Target, 5-formyltetrahydrofolate cyclo-ligase from Eubacteriales: MGSTEKTESIDEGKKKLRAYIKGLRNELTEAEKKSRSKRAAANAIRFLETLMGREGFSWVYCYMDLEKEAGTEDIISWCMERGLHIAVPKVLGEEMDFFEIRSWNDLIPGTMGILEPKESCKRAREASDSAASCPVIVPGVAFGRDGSRIGYGGGYYDRFFSREPGHKKAGYCFSFQLFDQTPSGKYDEKMDLVITEEGIFEA

Starting binder: MSERHREFLDLRDDFAAQMEKYARFLKELRKRDPEAAEEFLRAYEAVRDKTLREFAALDAMFEAGDPGADAIYEEHYRGAYPG

This is the structural model for those sequences.
Amino acid sequence: MGSTEKTESIDEGKKKLRAYIKGLRNELTEAEKKSRSKRAAANAIRFLETLMGREGFSWVYCYMDLEKEAGTEDIISWCMERGLHIAVPKVLGEEMDFFEIRSWNDLIPGTMGILEPKESCKRAREASDSAASCPVIVPGVAFGRDGSRIGYGGGYYDRFFSREPGHKKAGYCFSFQLFDQTPSGKYDEKMDLVITEEGIFEA
Amino acid sequence: MSERHREFLDLRDDFAAQMEKYARFLKELRKRDPEAAEEFLRAYEAVRDKTLREFAALDAMFEAGDPGADAIYEEHYRGAYPG
Repeated sequence: MGSTEKTESIDEGKKKLRAYIKGLRNELTEAEKKSRSKRAAANAIRFLETLMGREGFSWVYCYMDLEKEAGTEDIISWCMERGLHIAVPKVLGEEMDFFEIRSWNDLIPGTMGILEPKESCKRAREASDSAASCPVIVPGVAFGRDGSRIGYGGGYYDRFFSREPGHKKAGYCFSFQLFDQTPSGKYDEKMDLVITEEGIFEA
Repeated sequence: MSERHREFLDLRDDFAAQMEKYARFLKELRKRDPEAAEEFLRAYEAVRDKTLREFAALDAMFEAGDPGADAIYEEHYRGAYPG
């Protein structure tokens, strides 16, 4: 008798997990989302402070959160107050790149209503070569303690990290989005660590 | 209802929530920088109006059982968020 395996494809596993997480995020009250986001951002800031003590960097790349994602506003505010250069992603066709913002006024609704840098903002890599190795706060639908990551399916971050491989990659999410591992393919980029409201988890 | 149709409805709901968030953001921006708020408002309305028209058209295609609906969703909307 041969083994009859129900082998779920990587893509099927990713799709099921995205649907599951979307359900959990939809159940968050506004108060819970706010409380978890404050704690997650505090842990991200602690990570950045610790990293600064080991390595010199003057740039941080961070995204603008979607309504139901862990909030990034406190991380971005902290960078500005600290005098760090902070860059935010903008979609450019099939690619994505990071542009420096100096204030909240530099953001405007763009692709799919996501806040993005205005046309006047400069590309971080045009402003500084040292930006190529800066820490990046990375969004996702699900993360694994093994560094695996599932995004929304467009491949933007995977292509970005393939183009700029020198970044320290910190996944950032609510604790219920973190698993022992997630379905991943050979070309999916791995995180160096994952940050949630419950702590910082080295991959 | 097809898998892609369900995904589209979820995306539509997510977009609506995102636009509500930005309406609140605009209200705060207007207090401090009316010129920046006006620029933001124009972009907000352009994105909202264009996207809602596109969503209405695609929704009508799904409701009619148009086989082209899946292809449009796949090409333009699946994985559209960069995260």

Nothing here has been made or tested; all structures and binding effects are predictions.

## Mutant 1: V47A

Val47, in the binder's second helix, grazes target Pro109, Gly110 and Gly113. With V47A, modelled binding drops. Alanine no longer reaches Pro109, and binder Tyr81 loses its packing on target Met112, although binder Asp14 gains a salt bridge to target Lys68. Valine's branched side chain probably fills space that alanine leaves empty.

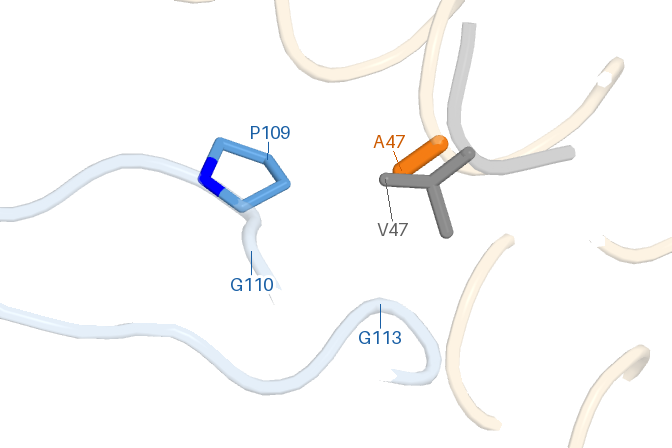
V47A beside target Pro109, Gly110 and Gly113, with the old side chain gray, the new one orange and target residues blue. Dashes in these pictures mark polar contacts in a single prediction; only those that persist from model to model count as bonds in the text.

## Mutant 2: E3P+D10Q+E39Q

In the first helix, Glu3 forms a salt bridge with target Lys15 and Asp10 rests against Lys22; in the second, Glu39 contacts target Ile108 and pairs with Lys118. Predicted binding worsens sharply. The binder adopts a different pose, where Pro3 and Gln39 have no lasting contacts and Gln10 only brushes target Lys186. Removing acids that face lysines may unsettle the docking, but no single mutation can be blamed.

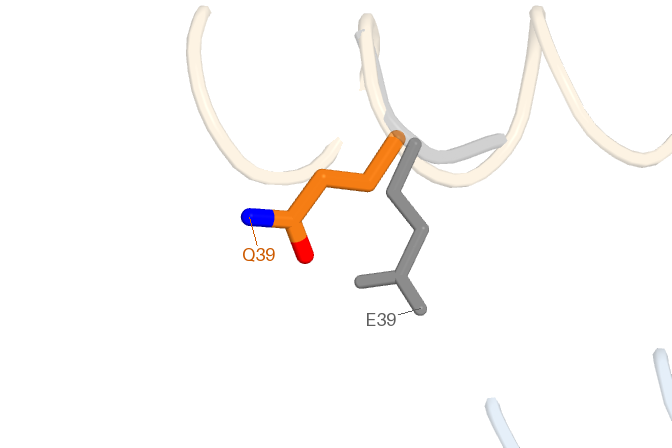
E39Q, with the old binder overlaid on the new pose and no target residue near enough to draw.

## Mutant 3: L29Y

Leu29, late in the first helix, lies against target Asn105. In the model, L29Y is a setback. Tyrosine keeps that contact and adds a hydrogen bond to the Asn105 backbone, while binder Glu39 stops packing against target Lys118. The larger ring may disturb the neighboring fit by more than the new bond repays.

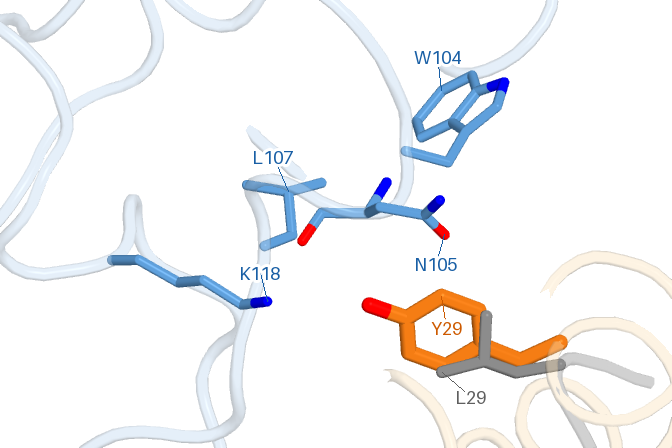
L29Y with target Trp104, Asn105, Leu107 and Lys118.

## Mutant 4: E7R

Glu7, early in the first helix, makes only glancing contact with target Lys15. The computed consequence of E7R is much weaker binding. The pose changes, and Arg7 finds no steady partner. Reversing the charge near a lysine plausibly turns attraction into repulsion, which can matter even without close contact.

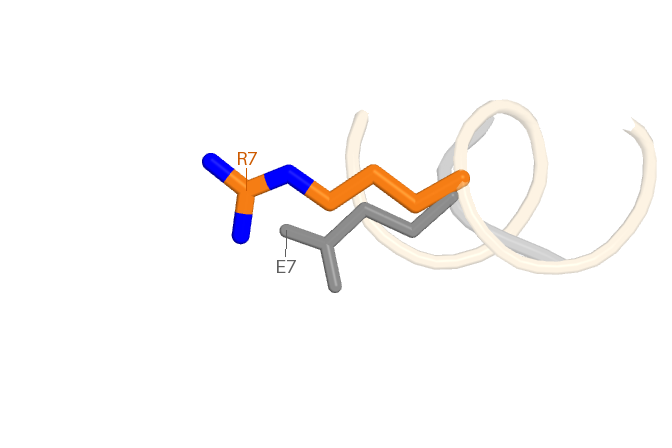
E7R, with the old binder overlaid on the new pose and no target residue within drawing range.

## Mutant 5: Y22Q

Tyr22, in the first helix, covers target Gly113, Ile114 and Leu115 and hydrogen-bonds to the backbone of Gly113 and Leu115. Predicted binding improves over the baseline, the best design so far, and Y22Q is carried forward.

Glutamine keeps the Gly113 bond and packs against Pro109, Gly113 and Leu115. Binder Gln18 now also bonds to the Gly113 backbone, though binder Lys21 loses its bond to the backbone of target Asp65. A slimmer amide may let the helix settle better against this stretch, where glycine leaves the backbone accessible.

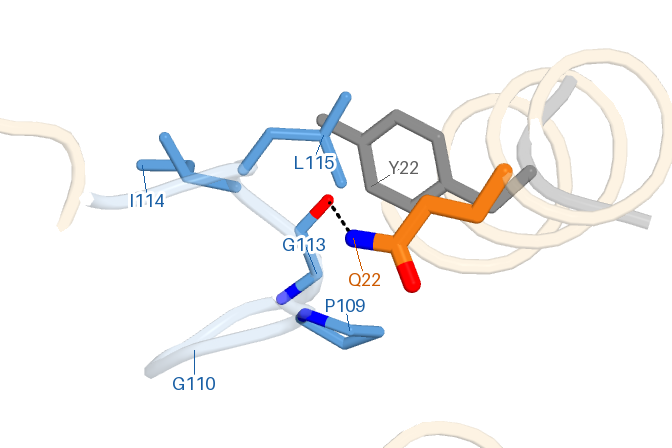
Y22Q with target Pro109, Gly110, Gly113, Ile114 and Leu115.

## Mutant 6: A80F

Ala80, in the binder's C-terminal loop, skims target Met112 and Tyr156. With A80F, binding holds steady in the model, and the mutation is not kept. The ring lies against target Thr111, Met112 and Ile114, and binder Tyr77 also reaches Met112. The contacts do not explain why this extra packing brings no gain.

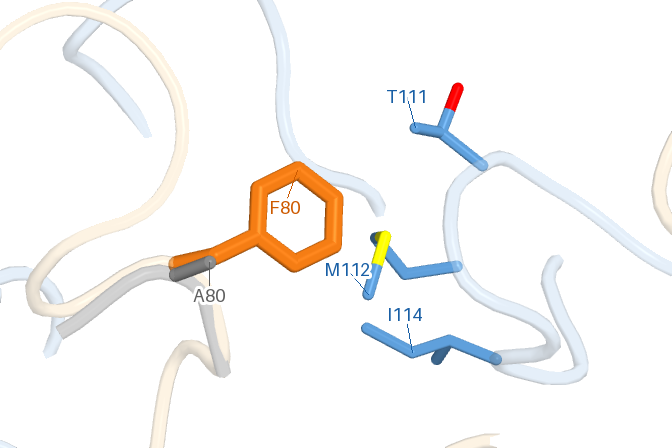
A80F with target Thr111, Met112 and Ile114.

## Mutant 7: Q22N+E28R+G83Q

Gln22 bonds to target Gly113 and contacts Pro109 and Leu115. Glu28, farther along the first helix, has no regular partner, and terminal Gly83 makes a backbone hydrogen bond with target Tyr152. Predicted binding improves, and this mutant becomes the baseline.

Asn22 retains the Gly113 bond and Leu115 contact. Arg28 forms a salt bridge with target Glu73, and nearby binder Arg32 settles on target Trp104. Gln83 packs among target Leu66, Glu69, Pro139 and Tyr152, adding hydrogen bonds to Glu69 and the Met64 backbone, while its own backbone bonds to Arg149 and Tyr152. Each change is chemically plausible, but the credit cannot be divided.

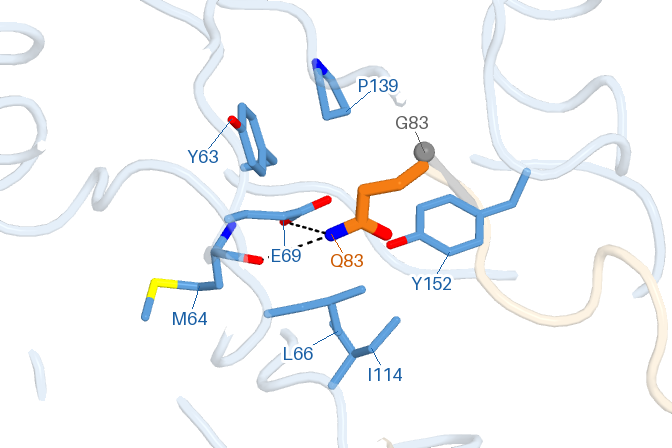
G83Q with target Tyr63, Met64, Leu66, Glu69, Ile114, Pro139 and Tyr152.

## Mutant 8: A37G+A80F+P82A

Ala37, in the second helix, makes no lasting target contact. In the tail, Ala80 skims target Met112 and Tyr156, and Pro82 sits against Val91, Ile114 and Tyr156. The combination is computed to be neutral and is left behind. Gly37 remains out of contact, Phe80 leans on Met112, and Ala82 only brushes target Gly153. Binder Gln83 loses its bonds to target Met64 and Glu69. Gains may offset losses, or the tail may simply tolerate rearrangement.

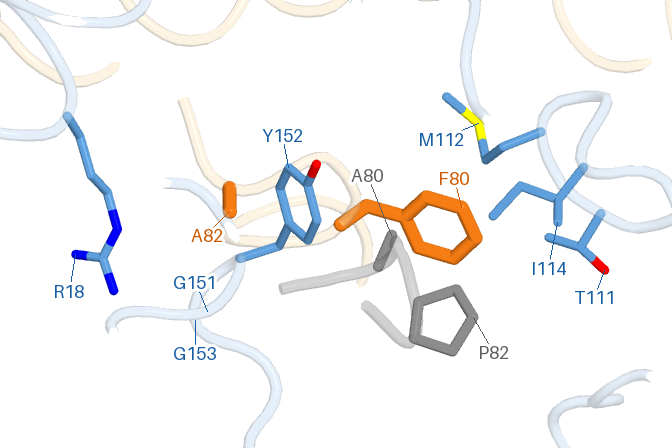
P82A and A80F, with the old binder overlaid on the new pose, near target Arg18, Thr111, Met112, Ile114, Gly151, Tyr152 and Gly153.

## Mutant 9: Y81L

Tyr81, in the tail, nestles among target Leu66, Met112, Ile114 and Tyr152. The predicted consequence of Y81L is that binding holds, so tyrosine stays. Leucine keeps these partners except Ile114, suggesting that the site needs hydrophobic bulk more than a ring or hydroxyl.

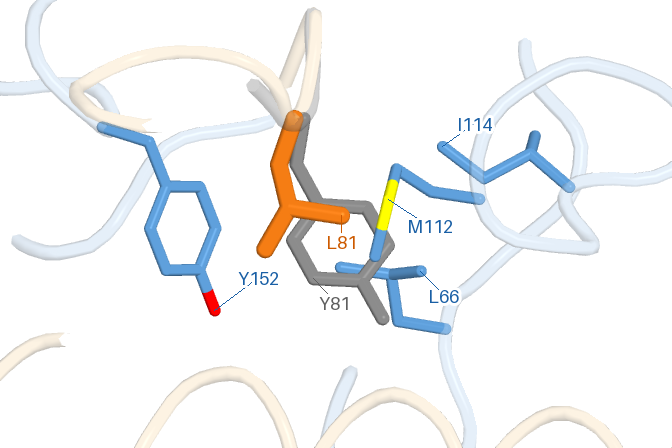
Y81L with target Leu66, Met112, Ile114 and Tyr152.

## Mutant 10: L11W+F25W+Q83M

In the first helix, Leu11 touches target Met112, and Phe25 lies on Trp104, Leu107 and Leu115. Terminal Gln83 bonds to target Met64 and Glu69. Modelled binding deteriorates against the baseline.

Trp11 stays on Met112, Trp25 reaches additionally to Met64 and Glu73, and Met83 keeps much of the packing without the hydrogen bonds. Binder Gln18 and Arg32 come away from target Leu66 and Trp104, respectively. The tryptophans may crowd the helix, although their effect is not separated from that of Q83M.

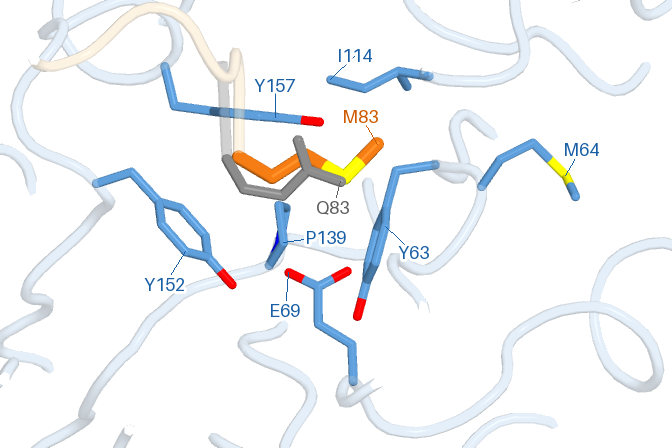
Q83M with target Tyr63, Met64, Glu69, Ile114, Pro139, Tyr152 and Tyr157.

## Mutant 11: M19Y+A43E+F55I

Met19, in the first helix, grazes target Gly113; in the second, Ala43 contacts target Ile108 and Phe55 contacts Met112. With these mutations, binding falls steeply in the model.

Tyr19 presses on target Pro109 and Gly113, Glu43 stays against Ile108, and Ile55 scarcely reaches Met112. Binder Gln18 loses its Gly113 bond, and binder Phe25 leaves target Leu107. Crowding at Gly113, a charge against a hydrophobic side chain and thinner cover of Met112 could each contribute.

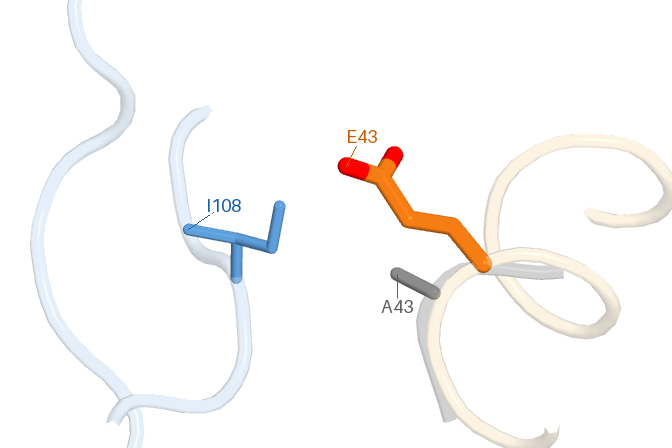
A43E beside target Ile108, with the old binder overlaid on the new pose.

## Mutant 12: Y44M

Tyr44, in the second helix, lightly touches target Pro109. Predicted binding holds with Y44M, and the baseline stands. Methionine packs more closely on the proline, but this probably marginal contact seems to accept either side chain.

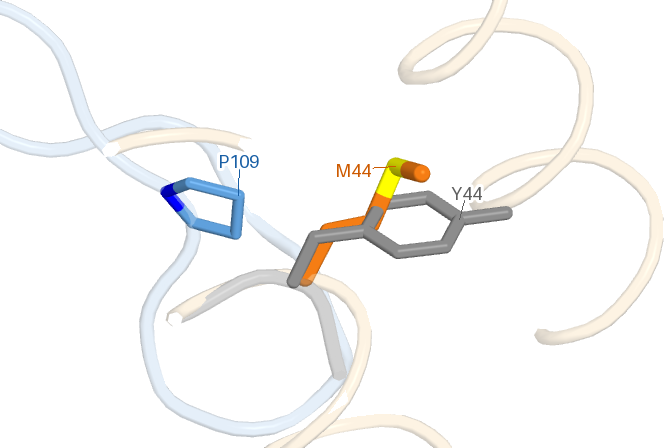
Y44M beside target Pro109.

## Mutant 13: D10W+E39R+F40W

Asp10 rests on target Lys22. In the second helix, Glu39 contacts target Ile108 and pairs with Lys118, while Phe40 fits against Leu107, Ile108, Pro109 and Leu115. The prediction is a large setback.

Trp10 lies on target Ala19 and Lys22, and Arg39 has no steady contact. Trp40 trades packing on Leu107 for a bond to its backbone, and binder Phe25 also loses Leu107. Removing acids near lysines is a likely cost, as in mutant 2, but an oversized ring at position 40 may share the blame.

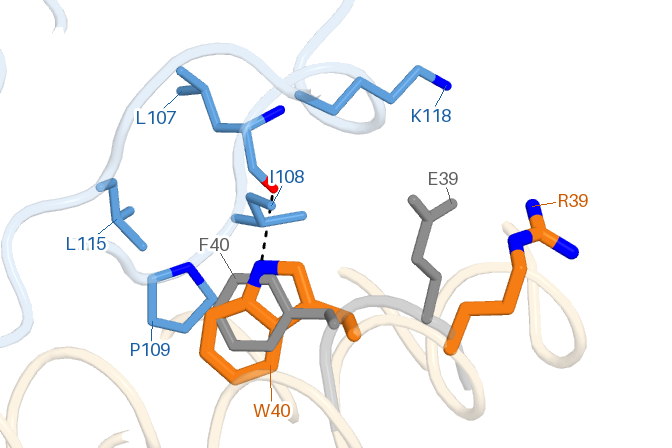
F40W and E39R with target Leu107, Ile108, Pro109, Leu115 and Lys118.

## Mutant 14: D33N

Asp33, in the loop between the helices, touches and hydrogen-bonds to target Asn105. Computed binding is essentially unchanged by D33N, which is not adopted. Asparagine keeps the contact but loses the bond, which therefore seems to contribute little.

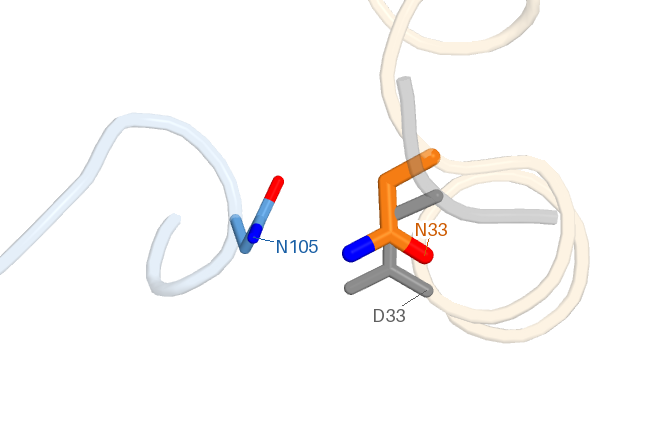
D33N beside target Asn105.

## Mutant 15: R28E+D49E+Q83G

Arg28 pairs with target Glu73, Asp49 in the second helix has no regular partner, and Gln83 contacts target Met64, Leu66, Glu69, Pro139 and Tyr152. Predicted binding stays level with the baseline, which is retained.

Neither glutamate engages the target, and Gly83 keeps only the backbone bonds to Arg149 and Tyr152. Undoing E28R and G83Q thus costs little here. This hints that Asn22 mattered in mutant 7, though Q22N is never tried alone and D49E complicates the comparison.

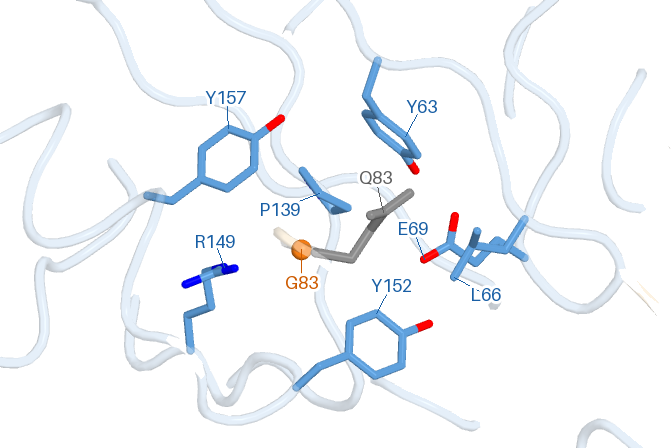
Q83G with target Tyr63, Leu66, Glu69, Pro139, Arg149, Tyr152 and Tyr157.

## Final design

Mutant 7 is the best overall, differing from the start by Y22N+E28R+G83Q. Its interface is modelled with confidence, and it is predicted to bind far better than the starting binder.

Final sequence: MSERHREFLDLRDDFAAQMEKNARFLKRLRKRDPEAAEEFLRAYEAVRDKTLREFAALDAMFEAGDPGADAIYEEHYRGAYPQ

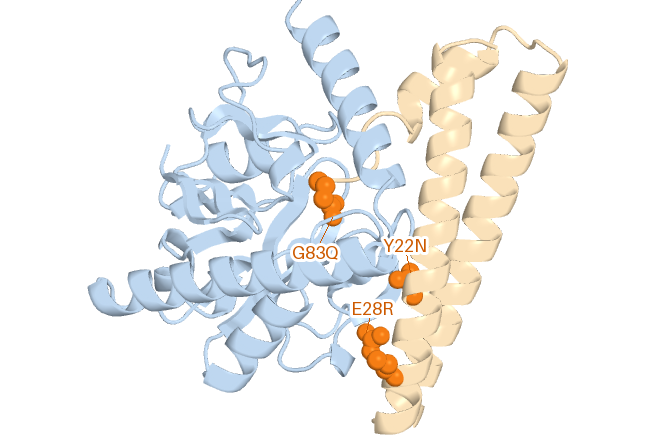
The final complex, with the target pale blue, the binder pale orange and side chains that differ from the start as orange spheres.

## What the target wants

The predictions favor a compact amide at binder position 22, bonding to the backbone of target Gly113 alongside binder Gln18. Hydrophobic residues surround it: binder Phe25, Phe40, Ala43 and Val47 cover the target's patch of Trp104, Leu107, Ile108, Pro109 and Leu115, while binder Leu11, Phe15 and Phe55 cover target Met112. Position 81 accepts tyrosine or leucine, and the terminal backbone meets target Arg149 and Tyr152.

They also favor complementary charges, with binder acids at 3, 7, 10, 14 and 39 toward the target's lysines, and binder Lys21 and Arg24 toward target Asp65 and Glu67. Arg28 and Gln83 fit well but may be dispensable, and positions 33, 44 and 80 tolerate the replacements tried.

The clearest things to avoid are arginine at 7, alanine at 47 and tyrosine at 22 or 29. Combined mutants also argue, less directly, against removing the acids at 10 and 39 or crowding the interface with larger rings. Extra contacts alone do not ensure better predicted binding.